# Minibinder mutations against IRAK4

Target, interleukin-1 receptor-associated kinase 4 (IRAK4): GSSGSSGMNKPLTPSTYIRNLNVGILRKLSDFIDPQEGWKKLAVAIKKPSGDDRYNQFHIRRFEALLQTGKSPTCELLFDWGTTNCTVGDLVDLLVQIELFAPATLLLPDAVPQTVKSLPPSGPSSG

Starting binder, 64 residues: EEEEEEAAAAAEPGEELTPKQLLRYMKRFYRANGKSEEAKELILEHAEMRGLLDLYERFLAYAQ

In silico complex, binder last:
Amino acid sequence: GSSGSSGMNKPLTPSTYIRNLNVGILRKLSDFIDPQEGWKKLAVAIKKPSGDDRYNQFHIRRFEALLQTGKSPTCELLFDWGTTNCTVGDLVDLLVQIELFAPATLLLPDAVPQTVKSLPPSGPSSG
Amino acid sequence: EEEEEEAAAAAEPGEELTPKQLLRYMKRFYRANGKSEEAKELILEHAEMRGLLDLYERFLAYAQ
Repeated sequence: GSSGSSGMNKPLTPSTYIRNLNVGILRKLSDFIDPQEGWKKLAVAIKKPSGDDRYNQFHIRRFEALLQTGKSPTCELLFDWGTTNCTVGDLVDLLVQIELFAPATLLLPDAVPQTVKSLPPSGPSSG
Repeated sequence: EEEEEEAAAAAEPGEELTPKQLLRYMKRFYRANGKSEEAKELILEHAEMRGLLDLYERFLAYAQ
């Protein structure tokens, strides 16, 4: 593959399944998520439909070991999580939750909370 | 009856793919990514982590 795109990524939607993200997108995400253990924060935020953590410490150790071989924990994490019916919207929600706004904006610029807040000019009456 | 009604409905977010769906996903992911070594490596690491090496072998036969 490679360098054949016209330089524009196709727009993603909140309903796009994670498993439909190509390696190029996964690598861009990894640039934002691998540093400072962002991949670990993401991994622990992901839940199964049952409500339990999807990734236990065995999974975390396997992802972490990838760094020692020059591979990306984020790419593997997203491939693995993409074996579920999770979506880009789900991923962005988690990225916002763990305060990784740059990758969230990469995926869905309109879905990330904007810096323009809808807060009133003054706080509520309680101090 | 039409089973495609079920397939046409949006799947529940977070539901696991069945093994058939996963093999199909592996093949589609590999193809969509130009059959790159990076794509294959992601698939292998997933299969090792999940204990799905029999499924990976079926994928490898496709990837030949």

The site is largely helical. The target's Val23, Leu26 and Phe79 form a nonpolar patch, with Arg19, Arg27, Arg54, Arg62, Lys71, Glu76 and Asp80 supplying charge around it. The starting binder meets this surface with helices 2 and 3 and the loop before helix 2.

All structures and binding effects here are computed, and none is measured experimentally. Each mutant is made from and compared with the best design so far, called the reference.

## Helix 1 and the following loop

A8L with E16D is predicted to be harmless, but no improvement, so the reference stays. In the binder, Leu8 reaches target Arg19 where alanine had no steady contact, and the shorter Asp16 keeps the salt bridge to target Arg54. Helix 1 makes further contacts, while binder Glu15 loses its backbone hydrogen bond to target Asn85. These changes may offset each other.

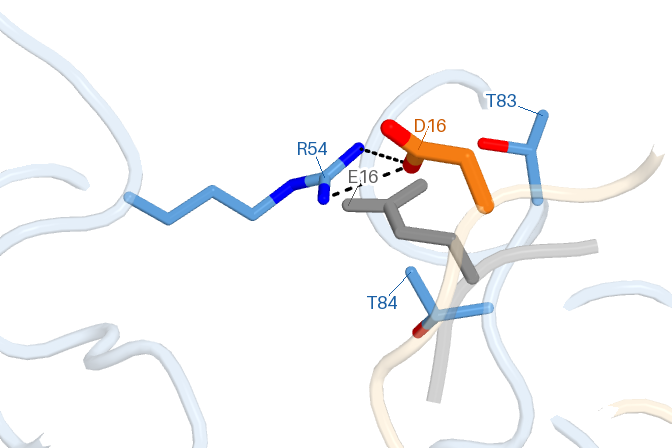
E16D beside target Arg54, Thr83 and Thr84, with the old side chain gray, the new one orange and target residues blue. Here and below, any dashes link polar atoms that lie close in one sampled model; some don't hold up in repeat predictions, and the text doesn't count them.

The mutant P13E, I43E, E48M brings a large predicted loss, and no reliable complex emerges. In the reference, binder Pro13 only grazes the target, Ile43 rests against target Phe79, and Glu48 pairs with target Arg62. A charge beside the phenyl ring is a plausible cost, though the mutations cannot be separated.

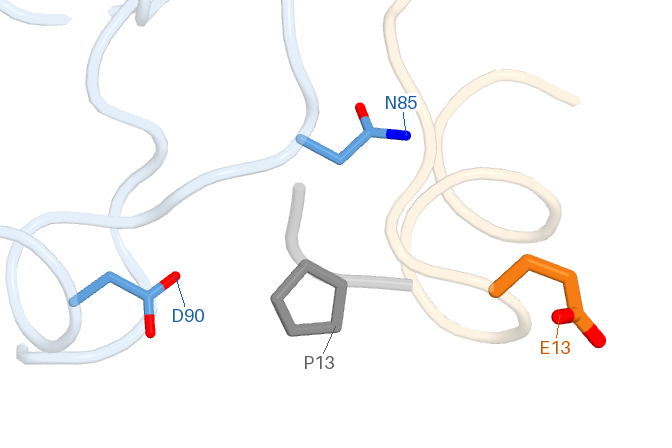
P13E overlaid on the reference pose, near target Asn85 and Asp90.

E12T with P13I is expected to give a weaker binder. Both original residues skim target Asn85, and neither replacement holds a contact. The backbone bond from binder Glu15 to that asparagine also goes. Removing proline may loosen the loop, but such light contacts explain little.

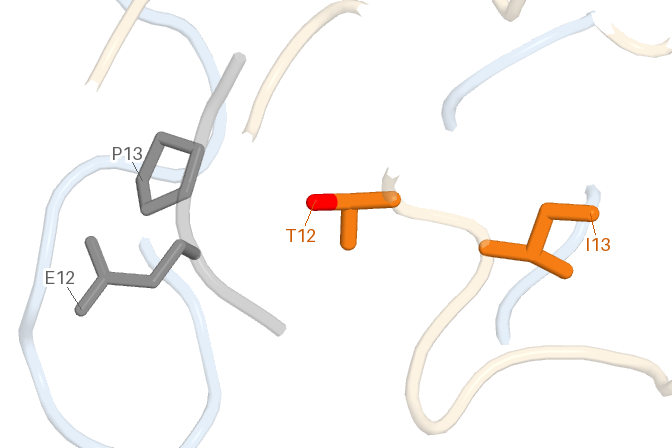
P13I and E12T, with the old binder overlaid on the new pose and no target residue near enough to draw.

Pairing E16L with E48P is predicted to be very harmful, leaving the binder without a dependable placement. Each mutation removes an acid that paired with a target arginine, Arg54 and Arg62 respectively. Proline also lacks the amide hydrogen that a helix needs, so it may distort helix 3.

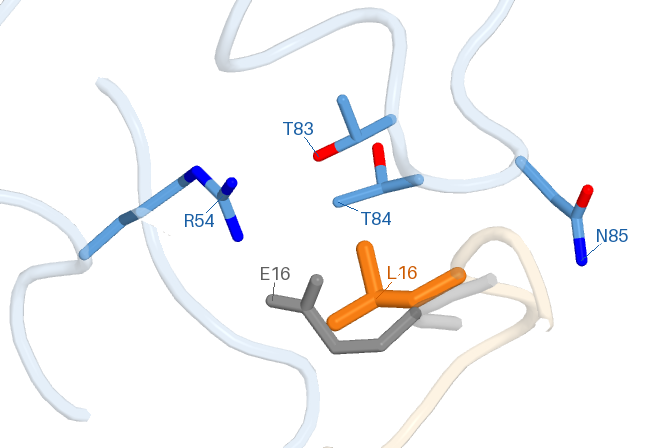
E16L overlaid on the reference pose, near target Arg54, Thr83, Thr84 and Asn85.

## Helix 2 and the nonpolar patch

Y25Q with N33V gives a large predicted loss and an uncertain binding mode. In the reference, binder Tyr25 lies across target Arg19, Phe79, Gly82 and Thr83, while binder Asn33 touches target Asn22 and hydrogen-bonds to the backbone of target Val23. Valine's side chain cannot make that bond, although either mutation could be responsible.

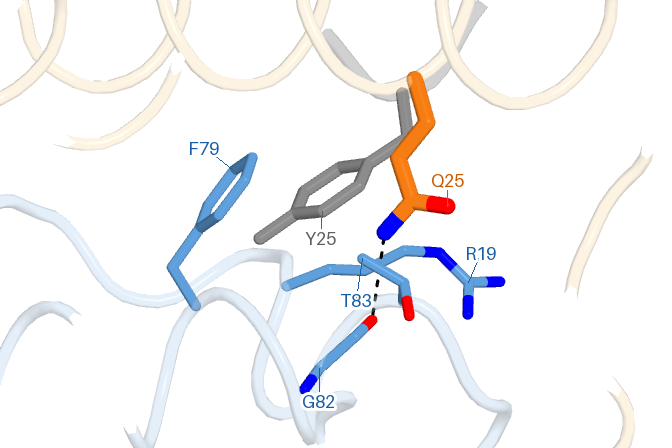
Y25Q with target Arg19, Phe79, Gly82 and Thr83.

The L22F, E48D mutant is expected to be a much weaker binder. Binder residue 22 moves from target Thr83 to Phe79, and the shorter Asp48 no longer reaches target Arg62. The whole binder shifts, losing loop backbone bonds to target Thr83 and Asn85. The bulkier ring may be pushing it out of place.

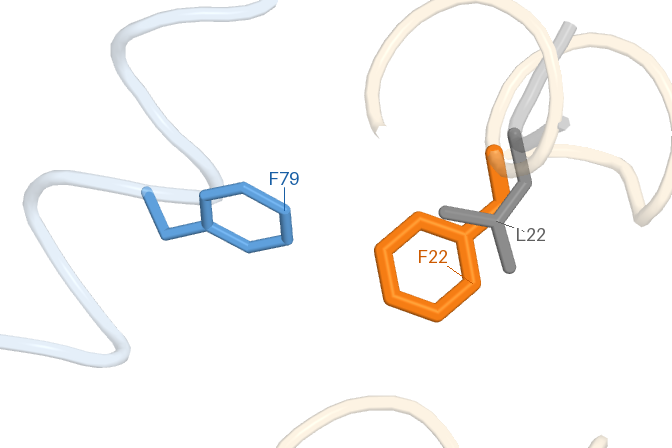
L22F near target Phe79, with the old binder overlaid on the new pose.

For Y25T, N33L and A39G, the predicted loss is again large, with no trustworthy pose. The binder gives up both the Tyr25 ring and the Asn33 amide. Glycine may also destabilize helix 3, where Ala39 only brushed target Val23. Positions 25 and 33 again change together, so their roles stay entangled.

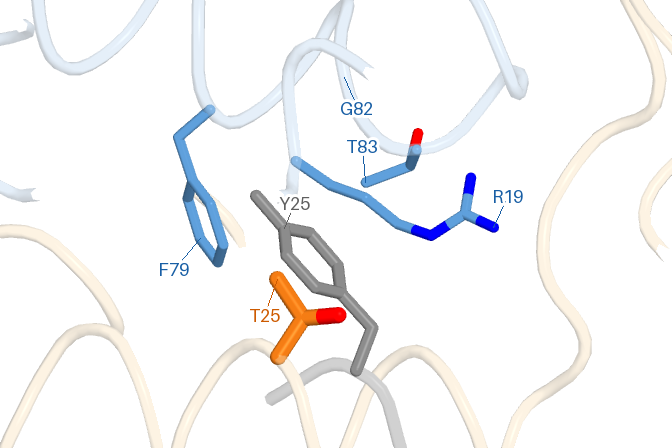
Y25T with target Arg19, Phe79, Gly82 and Thr83.

## Helix 3 and the charged edge

M49R with R50Q is predicted to be strongly harmful. The salt bridge to target Asp80 passes from binder position 50 to 49, and Gln50 hardly reaches the aspartate. Arg49 stays against target Arg62 and Phe63, placing a positive charge beside another where methionine was neutral. Moving the bridge appears to be a poor trade, even though it relieves the like-charge approach of binder Arg50 to target Arg54.

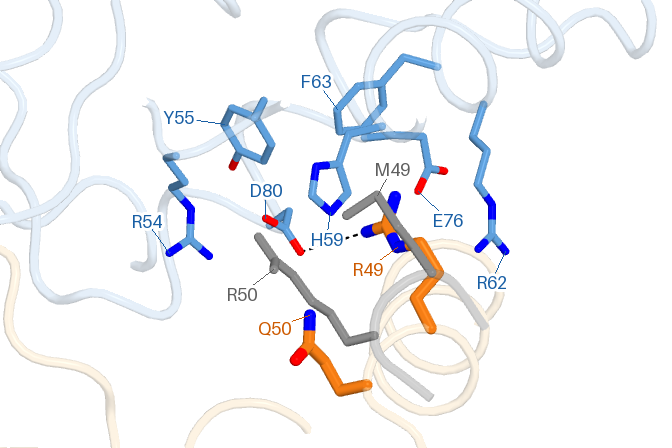
M49R and R50Q among target Arg54, Arg62, Phe63 and Asp80.

L17F with H46N yields a predicted gain and becomes the reference. Binder Phe17 covers target Arg19 and Thr83 as leucine did, though its backbone bond to Thr83 is gone. The compact Asn46 keeps histidine's contact with target Phe79 and its hydrogen bond to target Asp80, while shedding the rest. Binder Met26 now reaches Phe79, and binder Arg50 hydrogen-bonds to Thr83. The helices may seat better, but neither mutation can be credited alone.

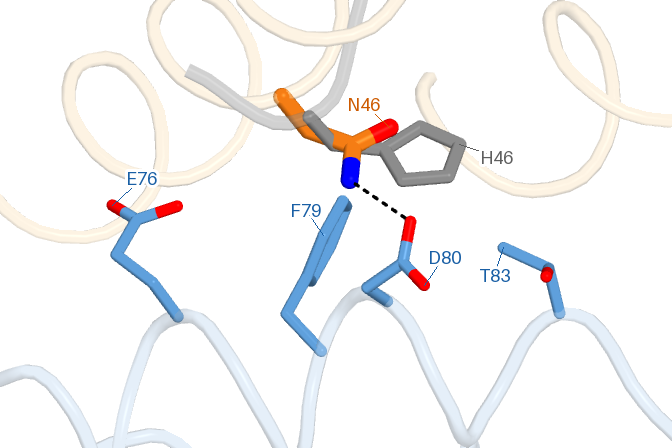
H46N with target Glu76, Phe79, Asp80 and Thr83.

F17E with E45M makes little predicted difference and is not kept. Binder Glu17 abandons target Arg19 and Thr83 and takes over the bridge to target Arg54 from binder Glu16. Met45 still lies along target Leu66 and Glu76, and meets target Lys71 through nonpolar contact instead of charge. This edge seems to accept more than one chemistry.

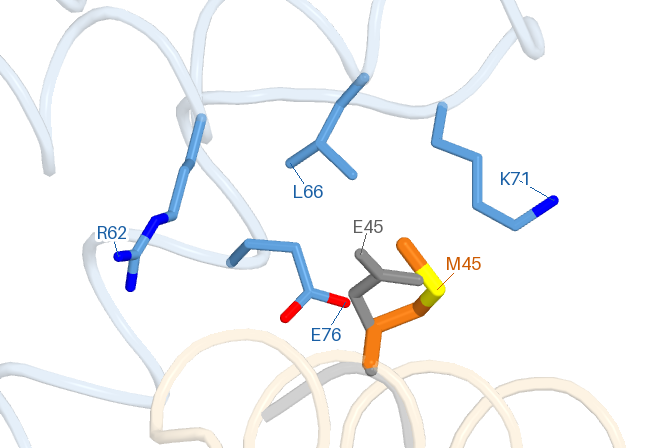
E45M with target Arg62, Leu66, Lys71 and Glu76.

A weaker binder is expected from E45H with R50H. The histidines hydrogen-bond to target Glu76 and Asp80 respectively, but the salt bridges to target Lys71 and Asp80 disappear, as does the bond to target Thr83. Since the previous mutant tolerates losing the Lys71 bridge, binder Arg50 is the likelier source of the cost.

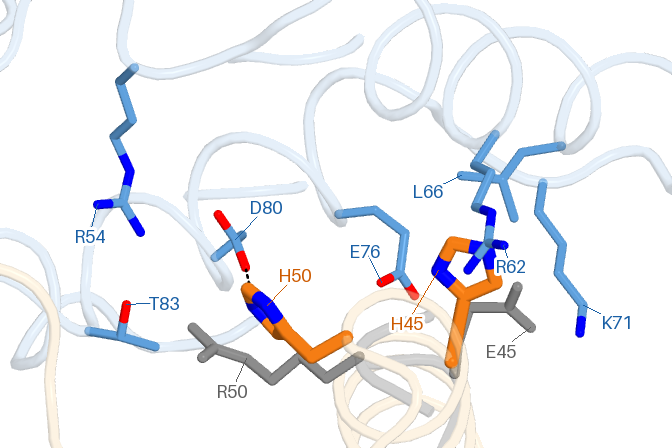
E45H and R50H among target Arg54, Lys71, Glu76, Asp80 and Thr83.

Combining A8L with L42I is predicted to be helpful, and this mutant is the new reference. Binder Leu8 again meets target Arg19, accompanied by a salt bridge from binder Glu5 to that arginine and contact between binder Ala9 and target Tyr17. The branched Ile42 stays by target Glu76 and trades target Cys75 for Phe79, a good nonpolar partner. A8L brought no net gain alongside E16D, so the benefit may come from Ile42 or depend on the surrounding sequence.

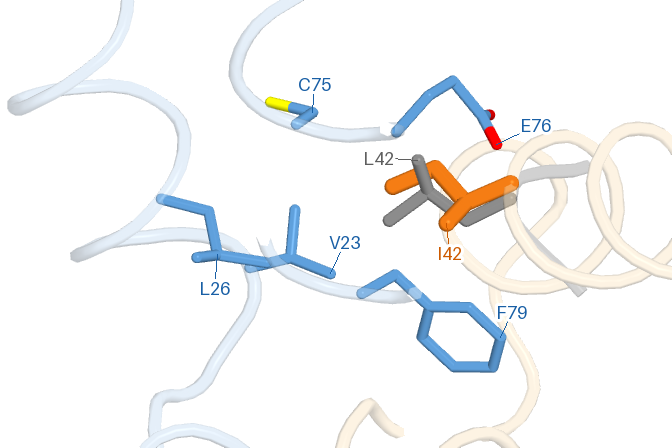
L42I with target Val23, Leu26, Cys75, Glu76 and Phe79.

## Around Arg19, Phe79 and Thr83

E1D, A11V and Y25A together produce a predicted gain, and all are carried forward. Binder position 1 stays clear of the target, and Val11 keeps alanine's backbone bond to target Asn85. Ala25 gives up all of tyrosine's contacts, including a hydrogen bond to the backbone of target Phe79. Meanwhile binder Leu8 and Phe17 both reach Asn85, perhaps because the smaller residue lets them settle closer. The ring is dispensable here, which casts more suspicion on the Asn33 mutations in the earlier pairings.

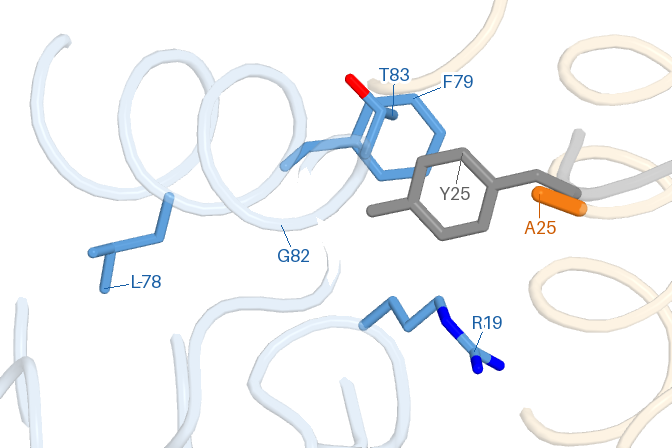
Y25A with target Arg19, Leu78, Phe79, Gly82 and Thr83.

The predicted loss from L8R with F29I is large. Binder Arg8 holds no contact, plausibly repelled by target Arg19, and binder Glu5 and Ala9 lose their partners too. Ile29 touches target Arg19 and Phe79 but leaves target Val23 and Leu26, which phenylalanine covered. Both helix 1 and the central patch lose contact.

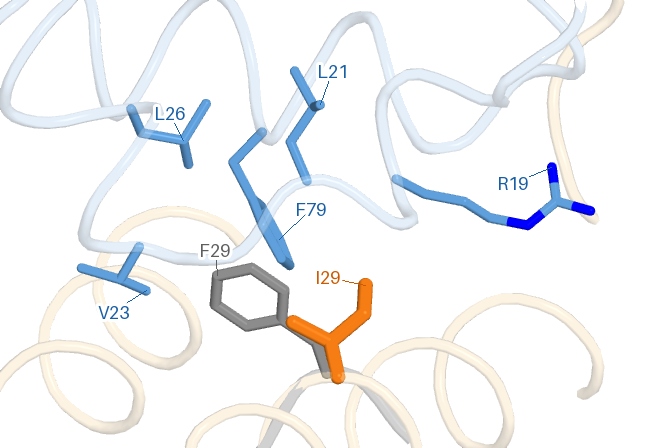
F29I with target Arg19, Val23, Leu26 and Phe79.

L22F with E48L is predicted to be harmful. Binder Phe22 remains against target Thr83, but binder Met26 loses target Phe79. Leu48 makes a backbone hydrogen bond to target Arg62, which glutamate only grazes in this reference. With little to lose at position 48, crowding by the ring is a reasonable suspect.

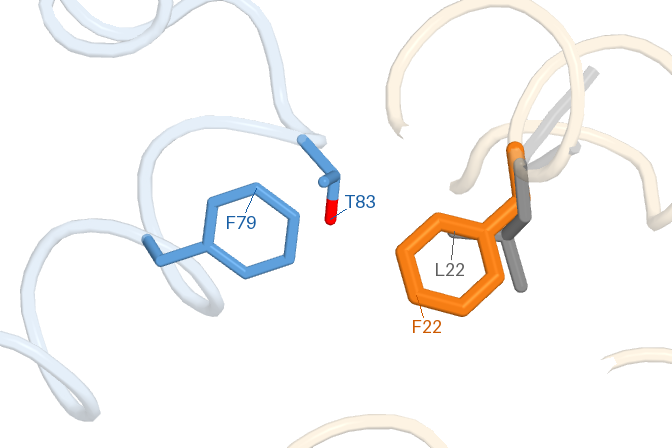
L22F beside target Phe79 and Thr83.

V11Y with L22Y is expected to make a far weaker binder. Tyr11 keeps the backbone bond to target Asn85, and Tyr22 still meets target Thr83. Binder Met26 again comes off target Phe79, and added contacts with target Asp80 do not compensate. Every mutant with a ring at position 22 fares worse, though always with another mutation present.

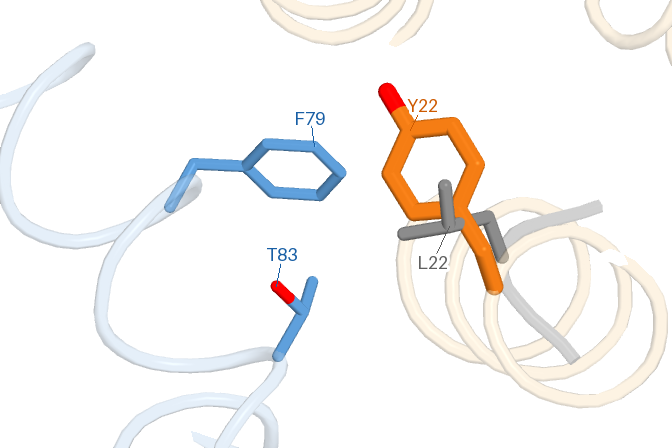
L22Y beside target Phe79 and Thr83.

L8G with A9N carries a large predicted loss. Neither new residue holds the target, whereas binder Leu8 engaged target Arg19 and Asn85, and binder Ala9 touched target Tyr17. The bridge from binder Glu5 to Arg19 goes too. Glycine and asparagine both favor helices less than the residues they replace, so helix 1 may fray.

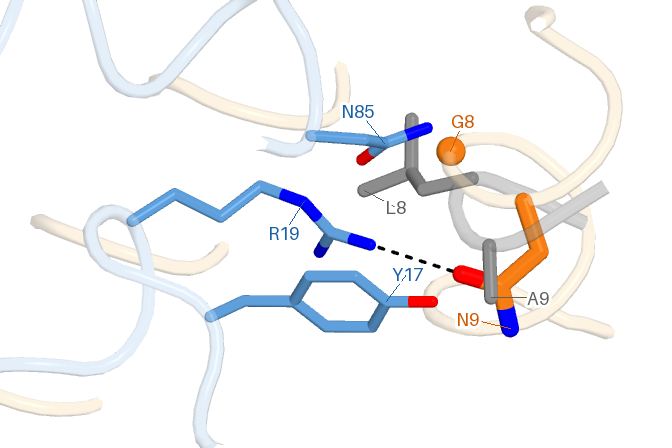
A9N and L8G with target Tyr17, Arg19 and Asn85.

The mutant F29W, N33F, M49Y is predicted to be very harmful. In the binder, Trp29 reaches target Cys75 and Leu78 but leaves target Val23. Phe33 spreads over the patch without asparagine's hydrogen bond, and Tyr49 exchanges target Phe63 for His59. The bridge from binder Glu45 to target Lys71 also breaks. The larger rings find new neighbors but appear to fit less well.

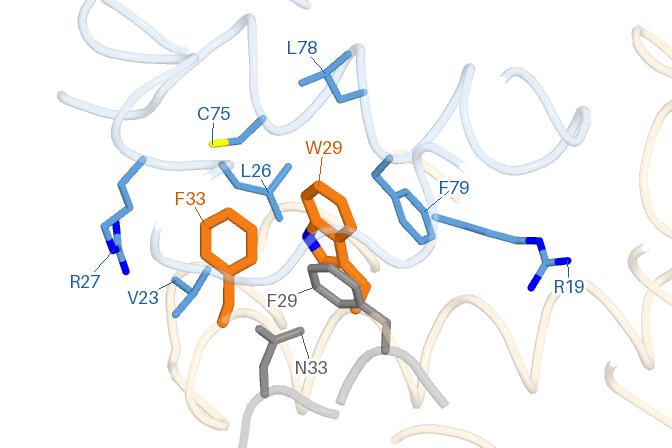
F29W and N33F among target Val23, Leu26, Arg27, Cys75, Leu78 and Phe79.

## The resulting interface

The best design carries E1D, A8L, A11V, L17F, Y25A, L42I and H46N. It is expected to be a much stronger binder than the start, and its interface is modelled with confidence.

Final binder: DEEEEEALAAVEPGEEFTPKQLLRAMKRFYRANGKSEEAKEIILENAEMRGLLDLYERFLAYAQ

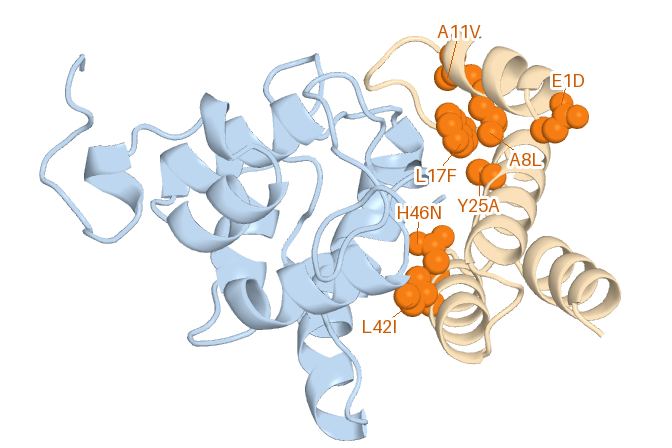
The final complex, with the target pale blue, the binder pale orange and side chains that differ from the start as orange spheres.

The predictions favor moderately sized nonpolar side chains around target Phe79: binder Met26, Phe29, Ile42 and Ile43, with Phe29 also covering target Val23 and Leu26. At the margins they favor binder Leu8 against target Arg19, Ala9 against target Tyr17, Leu22 against target Thr83 and Met49 against target Phe63.

The favored polar anchors on the binder are Asn33 for the backbone of target Val23, Asn46 and Arg50 for target Asp80, and acids facing target Arg19, Arg27 and Arg54. Binder positions 17 and 45 look adaptable, and alanine suffices at 25.

Most mutations appear only in combination, so the cautions are inferences. The predictions disfavor rings at binder position 22, nonpolar replacements for Asn33, removal of Arg50, positive charge at 8 or 49, an acid at 43, and glycine or proline within the contacting helices.